# A helical minibinder against a DUF985 domain protein

The target is a DUF985 domain-containing protein from the PVC group of bacteria, and the sequence used here may be a single domain of it. Its site combines a stretch of strand and loop near the N-terminus with a short helix and flanking loops later in the chain. The binder has 66 residues and three helices. All structures and effects on binding described here come from computational prediction, and none from a laboratory measurement.

Target sequence: MKTAKEWIGELGLAPHPEGGWYRRVYESELRLEGDCPAMTSIHYLLEGDDFSALHRLKSDEQWNFYAGDPITIHEIDPDGEYCSTVLGNGQFQHVVAAGHWFGATVEGDYALVGCTVVPGFDFTEFEMPSRDVLLAKFPNQHELIVRLSR

Starting binder: NNESDEESRKRGEMLLRLLVRVLERAKKHGIFDEEFRKELFEEYPSFAKKYPEAYERLMKVMEELQ

Backbone model:
């Protein structure tokens, strides 16, 4: 099994604003309204001593497990209800629906996944507010927010 | 996107903080070189266009970290 450092080097991964490491590997030439790419896709690597901080997109995001240890996707839906999905132990994909808040943790050394966003990702529409904003929005998710925010 | 001036400023500041953290992590991991800095501009072109004041502040932070 390759190490996280080997994957980061071989795949040319760079720090992601949410945490972890990424590289965009596809952006559709097909455009939607507002010159939005139809789809974008990245490789994403998350180490066990890091986390993907809670964030929200206006697009669906499909996660595809490639290698490493299990990764847990944590979600808060628009009504404030928590759910989670574990990828890696025979579970390969999950779609985080548009409008859900989500983050991730890894049990072990690292997980390598693919993330595909439809409609395609635009950083200016990326929402990752401060901890205080999240705590005010979801008071019933205090422990999760403290764990998955910076 | 029909943001008010204050909402736009707040969003630009949020995005700026995220990219500053990216720069700091790159420096910590020894990959804060000319190639990384060049690629950063290519990854976030809409940020510079939409939030030019925050982008200018990002450029100053980038010079200070060199």
């Amino acid at each position: 099994m390759k190490t996280a450092k080997e994957w980061i080097g071989e795949l040319g991964l760079a720090p992601h604003p949410e945490g972890g490491w990424y590289r965009r590997v596809y952006e559709s030439e097909l455009r939607l309204e507002g010159d939005c790419p139809a789809m974008t896709s990245i490789h994403y690597l998350l180490e066990g001593d890091d986390f993907s901080a809670l964030h929200r997109l206006k697009s669906d995001e499909q996660w595809n497990f490639y290698a490493g240890d299990p990764i847990t996707i944590h979600e808060i839906d628009p009504d404030g209800e928590y759910c989670s999905t574990v990828l890696g132990n025979g579970q390969f994909q999950h779609v985080v629906a548009a409008g859900h808040w989500f983050g991730a943790t890894v049990e072990g050394d690292y997980a390598l996944v693919g993330c595909t966003v439809v409609p395609g990702f635009d950083f200016t529409e990326f929402e990752m507010p401060s901890r205080d904003v999240l705590l005010a929005k979801f008071p019933n998710q205090h422990e999760l927010i403290v764990r998955l925010s910076r | 996107n029909n943001e008010s001036d204050e909402e736009s400023r707040k969003r630009g500041e949020m995005l700026l903080r995220l990219l500053v953290r990216v720069l700091e992590r790159a420096k910590k991991h020894g990959i804060f070189d000319e190639e990384f800095r060049k690629e950063l501009f290519e990854e976030y072109p809409s940020f510079a266009k939409k939030y030019p004041e925050a982008y200018e502040r990002l450029m100053k932070v980038m010079e200070e970290l060199q």

On the target, the first segment runs from A14 to R24 and presents P15, P17, W21 and Y22. The second runs from D122 to P129 and presents F123, T124, F126 and M128. Helix 1 of the binder spans both. Helix 2 lies near target Y22 and R23, while helix 3 and its neighbouring loops face target D122 to T124.

Substitutions are always in the binder. Each variant is compared with the parent sequence, meaning the best design up to that point.

## Helix 1 and the rim of the site

The first variant is R21A+H29F+S46H+K50D, and its predicted consequence for complex formation is a large loss. In the parent, binder R21 lies against target R150, binder H29 rests on target W21, binder S46 hydrogen-bonds to target D122, and binder K50 touches target T124. The variant cannot be placed reliably on the target, so its contacts are unknown. An aspartate near acidic target D122 could be unfavourable, but no single substitution can be blamed. The parent stays.

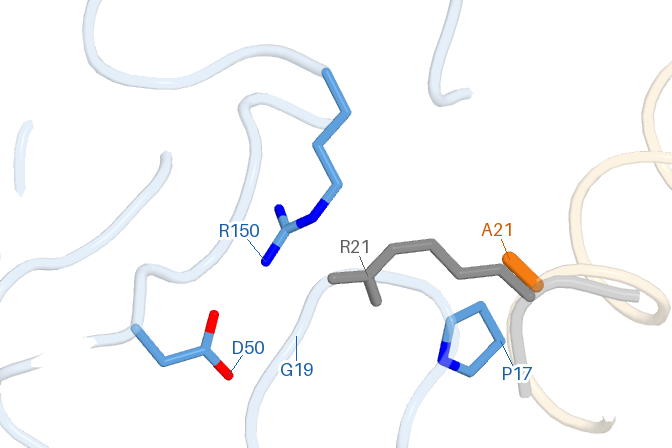
Binder R21A near target P17, G19, D50 and R150, with the old side chain in gray, the new one in orange and target residues in blue. Only one of the repeated predictions is pictured each time, with dashes for its possible hydrogen bonds; the text follows the consensus of the predictions, so the two can differ.

After R25E, the predicted affinity is about the same. Binder R25, in helix 1, lies against target P15, hydrogen-bonds to the backbone of target H16 and G20, and forms a salt bridge with target D50. Glutamate keeps only the P15 contact. That the charge can be reversed suggests these polar links add little net benefit, as is common where water competes for them. R25 is retained.

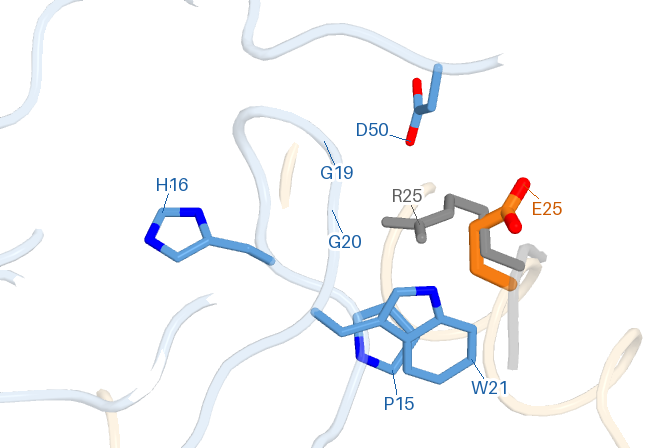
Binder R25E with target P15, H16, G20, W21 and D50.

For R21H, the computed binding outlook is negative. Binder R21 sits against target R150 despite their shared positive charge, and histidine only grazes that residue. Relieving the repulsion might be expected to help, so the loss of surface contact may matter here, although the contacts give no firm explanation. The substitution is dropped.

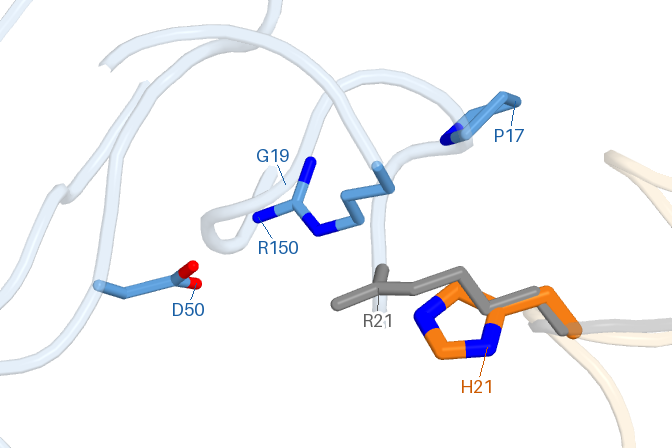
Binder R21H with target P17, G19, D50 and R150.

M14L+R25H+Y44R+K50R is predicted to render the binder much less potent than the parent, and no dependable complex emerges. The parent's M14 lies against target E127 and M128, and its Y44 both hydrogen-bonds to target Y22 and leans on target F123. Placing a charged arginine beside that phenylalanine is a plausible cost, but it is not separated from the changes at binder positions 14, 25 and 50. None is kept.

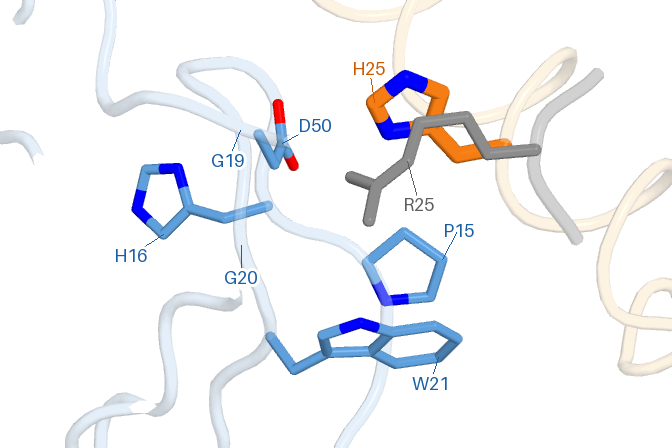
The R25H substitution of this variant, with target P15, H16, G20, W21 and D50.

## Around target P15 and P17

V22Q brings a predicted loss in complex formation. Binder V22, in helix 1, sits against target P15 and P17. Glutamine still touches both and adds a hydrogen bond to the P15 backbone. Nearby, binder A26 gains contact with target P15, while binder L18 loses target P17. Proline rings offer a nonpolar surface, and the new bond apparently does not repay putting a longer, polar side chain against them. V22 stays.

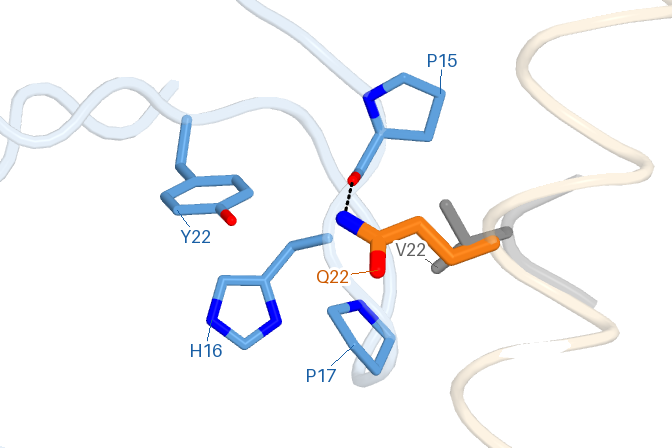
Binder V22Q with target P15, H16, P17 and Y22.

After I31A, the modelled affinity is lower. Binder I31, in the loop following helix 1, covers part of target P15, and alanine is too short to keep a steady contact. Binder A26 picks up target P15, but binder L18 loses target F123. The likely cost is reduced nonpolar cover, perhaps with a small shift of helix 1. The parent is unchanged.

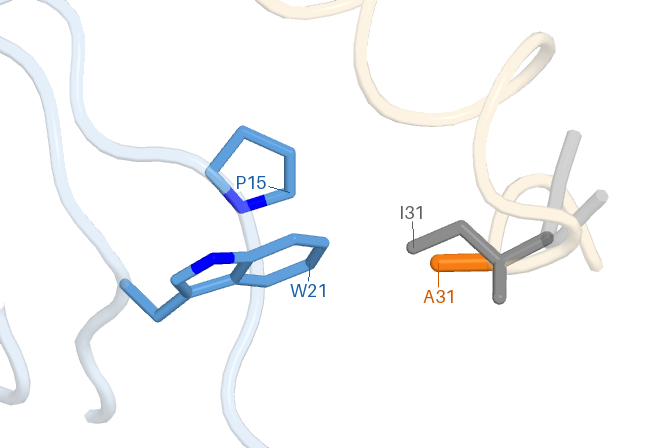
Binder I31A with target P15 and W21.

The predicted outlook for R25V is neutral. Valine gives up the arginine's backbone hydrogen bonds and its salt bridge to target D50, touching target P15 and W21 instead. Arginine, glutamate and valine all reach P15 and fare alike, which suggests that this nonpolar contact counts for more than charge. With no clear gain, R25 remains.

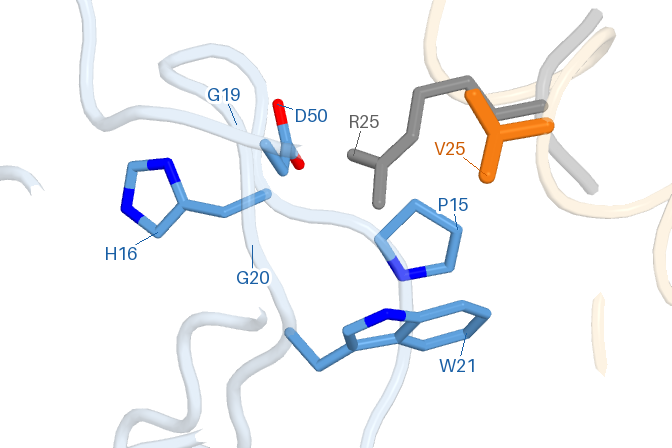
Binder R25V with target P15, H16, G20, W21 and D50.

## The aromatic surfaces: target W21, Y22 and F123

F47R is expected to make the binder far less potent. Binder F47, in helix 3, meets target F123 alongside binder L15, L18, L19 and Y44. With arginine there, the model finds no convincing arrangement of the two chains. This is a lone substitution, so the effect belongs to position 47. A charge probably disrupts the hydrophobic cluster, and may also disturb the binder's own fold. F47 is kept.

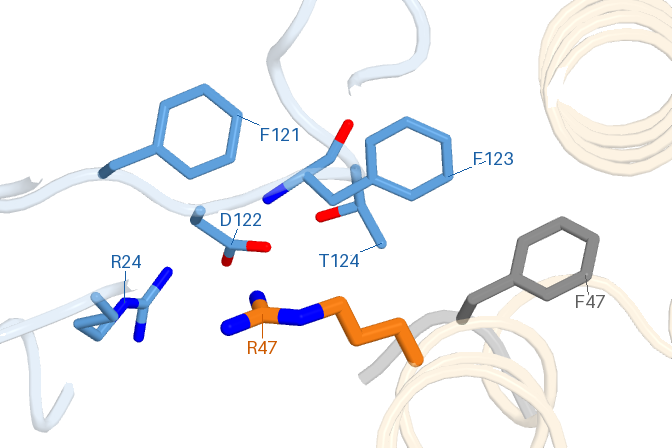
Binder F47R laid onto the parent's pose, with target R24, F121, D122, F123 and T124.

For R25F, the computed consequence is a loss in complex formation. Like valine, phenylalanine trades the arginine's polar links for contact with target P15 and W21. This time, however, binder L18 loses target P17, binder V22 loses target P15, and binder H29 loses target W21, although binder E43 gains packing against target Y22. The rigid ring seems to crowd its neighbours off the surface in a way that smaller or more flexible side chains do not. It is not carried forward.

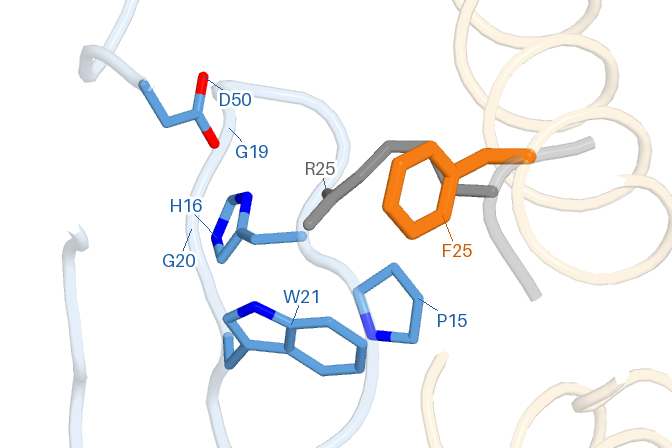
Binder R25F with target P15, H16, G20, W21 and D50.

After Y44V, the predicted affinity is lower. Binder Y44, in the loop between helices 2 and 3, hydrogen-bonds to target Y22 and rests against target F123. Valine cannot make that bond and hardly reaches F123, which binder L18 also loses. Either the missing bond or the thinner cover on F123 could be responsible. The parent stays.

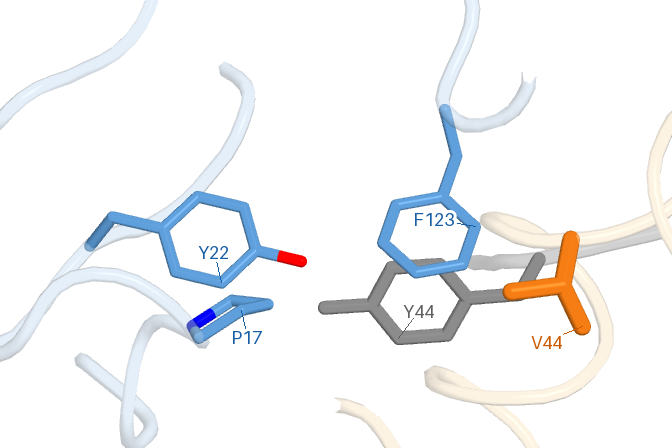
Binder Y44V with target P17, Y22 and F123.

The modelled binding outlook for E39F is positive. Binder E39, in helix 2, forms a salt bridge with target R23. Phenylalanine replaces this with packing against target A14, Y22 and R23, and binder E43 also settles against target Y22. An aromatic ring can lie along both a tyrosine and the hydrocarbon stem of an arginine, and covering that surface appears to be worth more than the exposed ion pair. E39F enters the parent sequence.

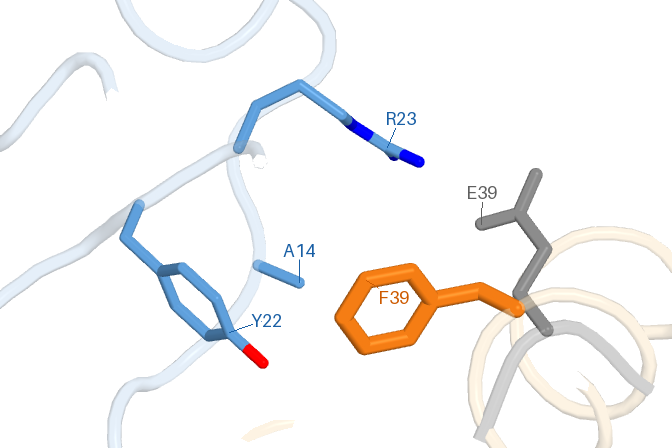
Binder E39F with target A14, Y22 and R23.

## Helix 1 along target T124 to E127 and beyond

R11H is predicted to render the binder more potent than its new parent. Binder R11, early in helix 1, hydrogen-bonds to the backbone of target T124 and F126. Histidine preserves those bonds and adds contact with target E127, while binder K50 loses a hydrogen bond to target T124. A compact ring may serve the same backbone groups with less flexibility to give up on binding. R11H is carried forward with E39F.

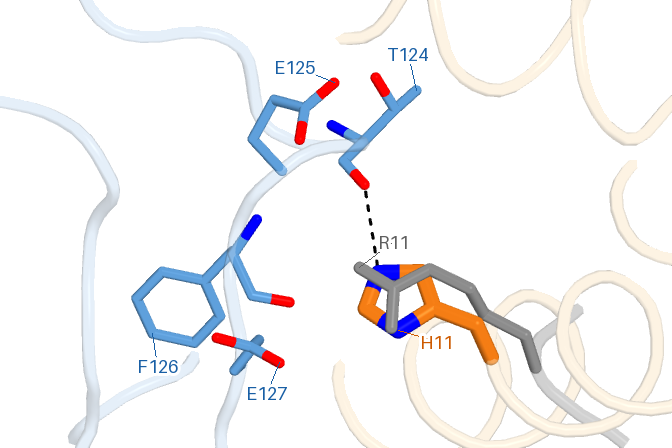
Binder R11H with target T124, E125, F126 and E127.

L15Y gives a predicted loss in complex formation. In the current parent, binder L15 in helix 1 lies against target F123, T124 and F126. Tyrosine keeps the packing with F123 and T124 and hydrogen-bonds to the backbone of T124 and F126, but binder H11 loses its bonds to those same residues. Binder L18 also gains target F123 and loses target P17. The tyrosine seems to displace an existing partner, so its new bonds are no net addition. L15 stays.

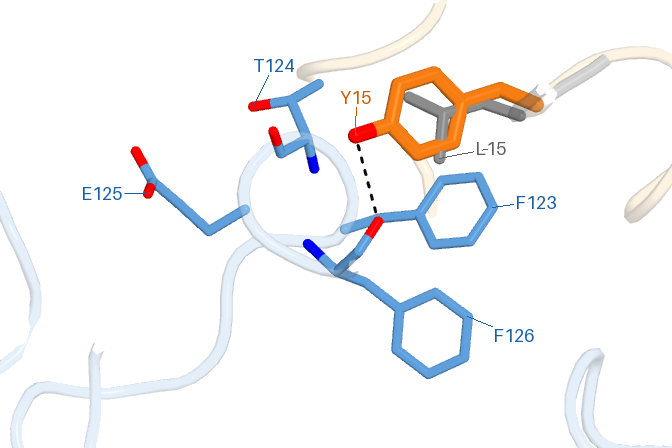
Binder L15Y with target F123, T124, E125 and F126.

After H11K+R21D+R25W+F36M, the computed affinity is far lower, and the binder has no trustworthy placement. The variant removes the histidine that bonds to the target backbone, reverses the charge facing target R150, and alters binder F36, which only brushes target A14 and P15. It also puts a large ring at binder position 25, where phenylalanine was unfavourable. Crowding there is possible but unproven, and the whole set is discarded.

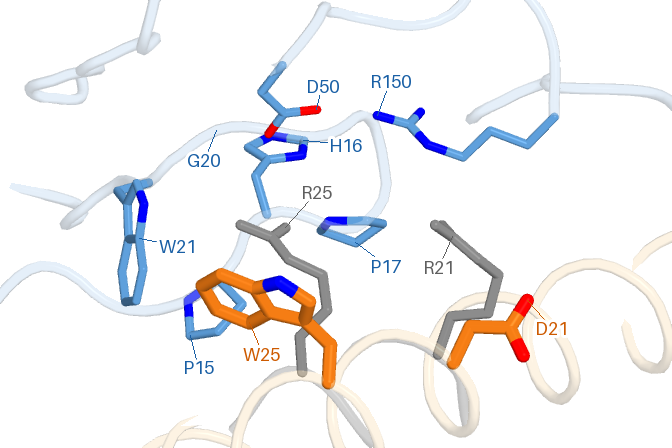
Binder R25W and R21D laid onto the parent's pose, with target P15, P17, W21, D50 and R150.

## The hydrophobic face and its borders

For R21G+I31V+F41I+Y44H, the predicted binding outlook is positive. Glycine at binder position 21 removes the positive charge near target R150 and makes no lasting contact. Binder V31 lightly touches target P15 and W21, where isoleucine sat more firmly on P15. Binder position 41, in helix 2, has no steady target contact before or after. Binder H44 keeps the packing against target F123 but lacks the hydrogen bond to target Y22, and binder R25 loses its bond to the target G20 backbone.

These contacts do not explain the gain, and no one substitution can take the credit. Charge relief may contribute, though R21H alone was unfavourable. Comparison with Y44V hints that a ring against target F123 matters more than the bond to Y22. All four substitutions join the parent sequence.

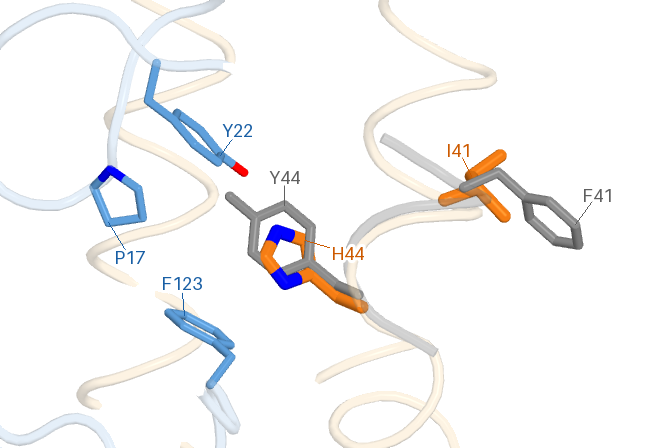
The Y44H and F41I substitutions of this variant, with target P17, Y22 and F123.

V20I is expected to leave the binder about as potent as the parent. Binder position 20 is in helix 1, but neither valine nor isoleucine holds a contact with the target, so the extra methyl group has little to act on. V20 is retained.

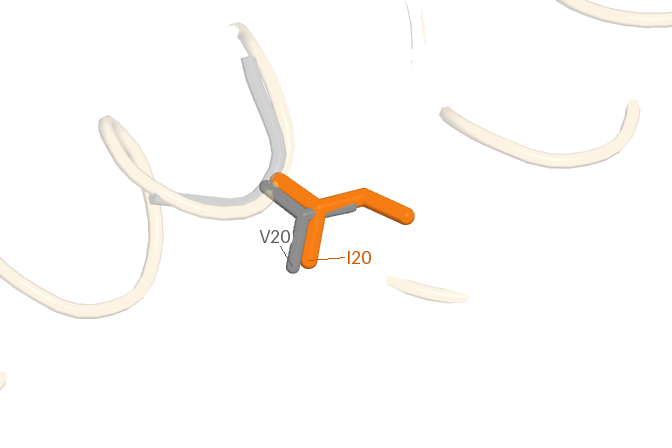
Binder V20I, with no target residue close enough to be drawn.

The modelled consequence of L15A+V22I+F36W+S46V for complex formation is a large loss, with no credible bound structure. Alanine shortens the binder side chain covering target F123 and T124. Isoleucine and tryptophan add bulk where the parent meets target P15 and P17, and target A14, respectively. Binder S46 only skims target D122 and T124. A cavity in one place and crowding in another could both contribute, but their shares are unknown. The parent stays.

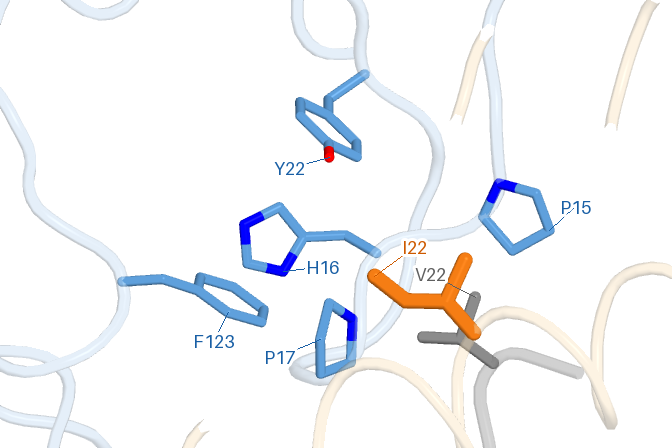
The V22I substitution of this variant, with target P15, H16, P17, Y22 and F123.

After F47Y, the predicted affinity is lower. Tyrosine lies against target F123 just as binder F47 does, and binder L15 even gains contact with target F126, so the contacts do not account for the decline. The added hydroxyl may be poorly accommodated in a nonpolar cluster, which would fit the larger penalty for arginine here. F47 remains.

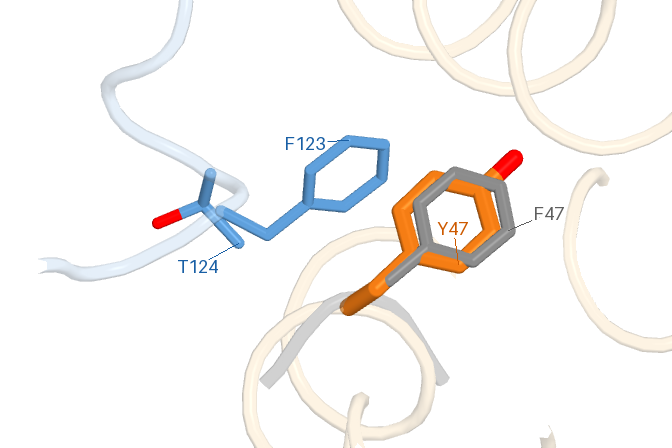
Binder F47Y with target F123 and T124.

For M14A+L19F+V22Y+F47M, the computed outlook is strongly negative, and the complex cannot be modelled with confidence. In the parent, binder M14 covers target M128, binder L19 and F47 meet target F123, and binder V22 fits against target P15 and P17. The variant reshapes all of these nonpolar contacts at once, so the cause cannot be localised. It is not adopted.

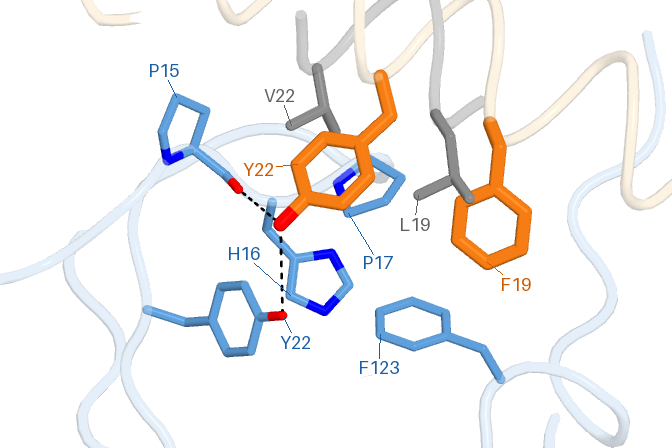
The V22Y and L19F substitutions of this variant, with target P15, P17, Y22 and F123.

## The whole interface

The best design overall is R11H+R21G+I31V+E39F+F41I+Y44H. Its modelled interface is confident, and it is predicted to bind far better than the starting design.

Final binder: NNESDEESRKHGEMLLRLLVGVLERAKKHGVFDEEFRKFLIEEHPSFAKKYPEAYERLMKVMEELQ

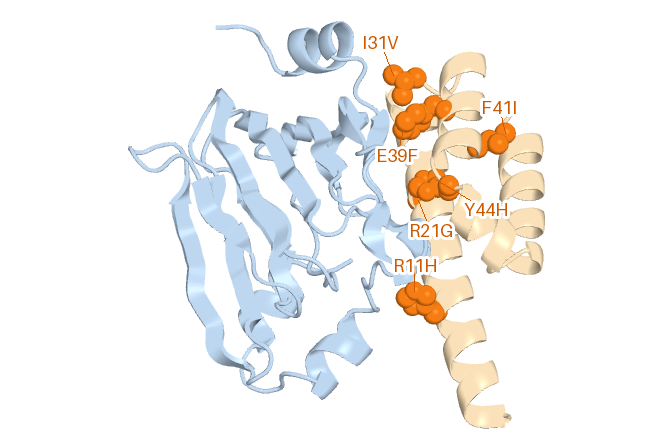
The whole final complex, with the target in pale blue, the binder in pale orange and side chains that differ from the start as orange spheres.

The predictions favour a binder that covers two largely nonpolar patches. Around target F123, they favour phenylalanine at binder position 47, leucine at 15 and probably a ring at 44. Binder L19 completes this cluster, and M14 and L18 extend it to target F126 and M128, though these three are never varied alone. Around target P15 and P17, the preference is for a compact hydrophobic residue at binder position 22 and something larger than alanine at 31.

At the edges, the predictions favour phenylalanine at binder position 39, against target A14, Y22 and R23, and histidine at 11, bonded to the backbone of target T124 and F126. Binder position 25 accepts arginine, glutamate or valine, while the preference at 21 is unresolved.

The modelled results argue against charge or a hydroxyl at binder position 47, glutamine at 22, a bulky ring at 25, and a tyrosine at 15 that competes with H11. On this target, they generally favour well-fitted nonpolar cover over an additional hydrogen bond or an exposed salt bridge.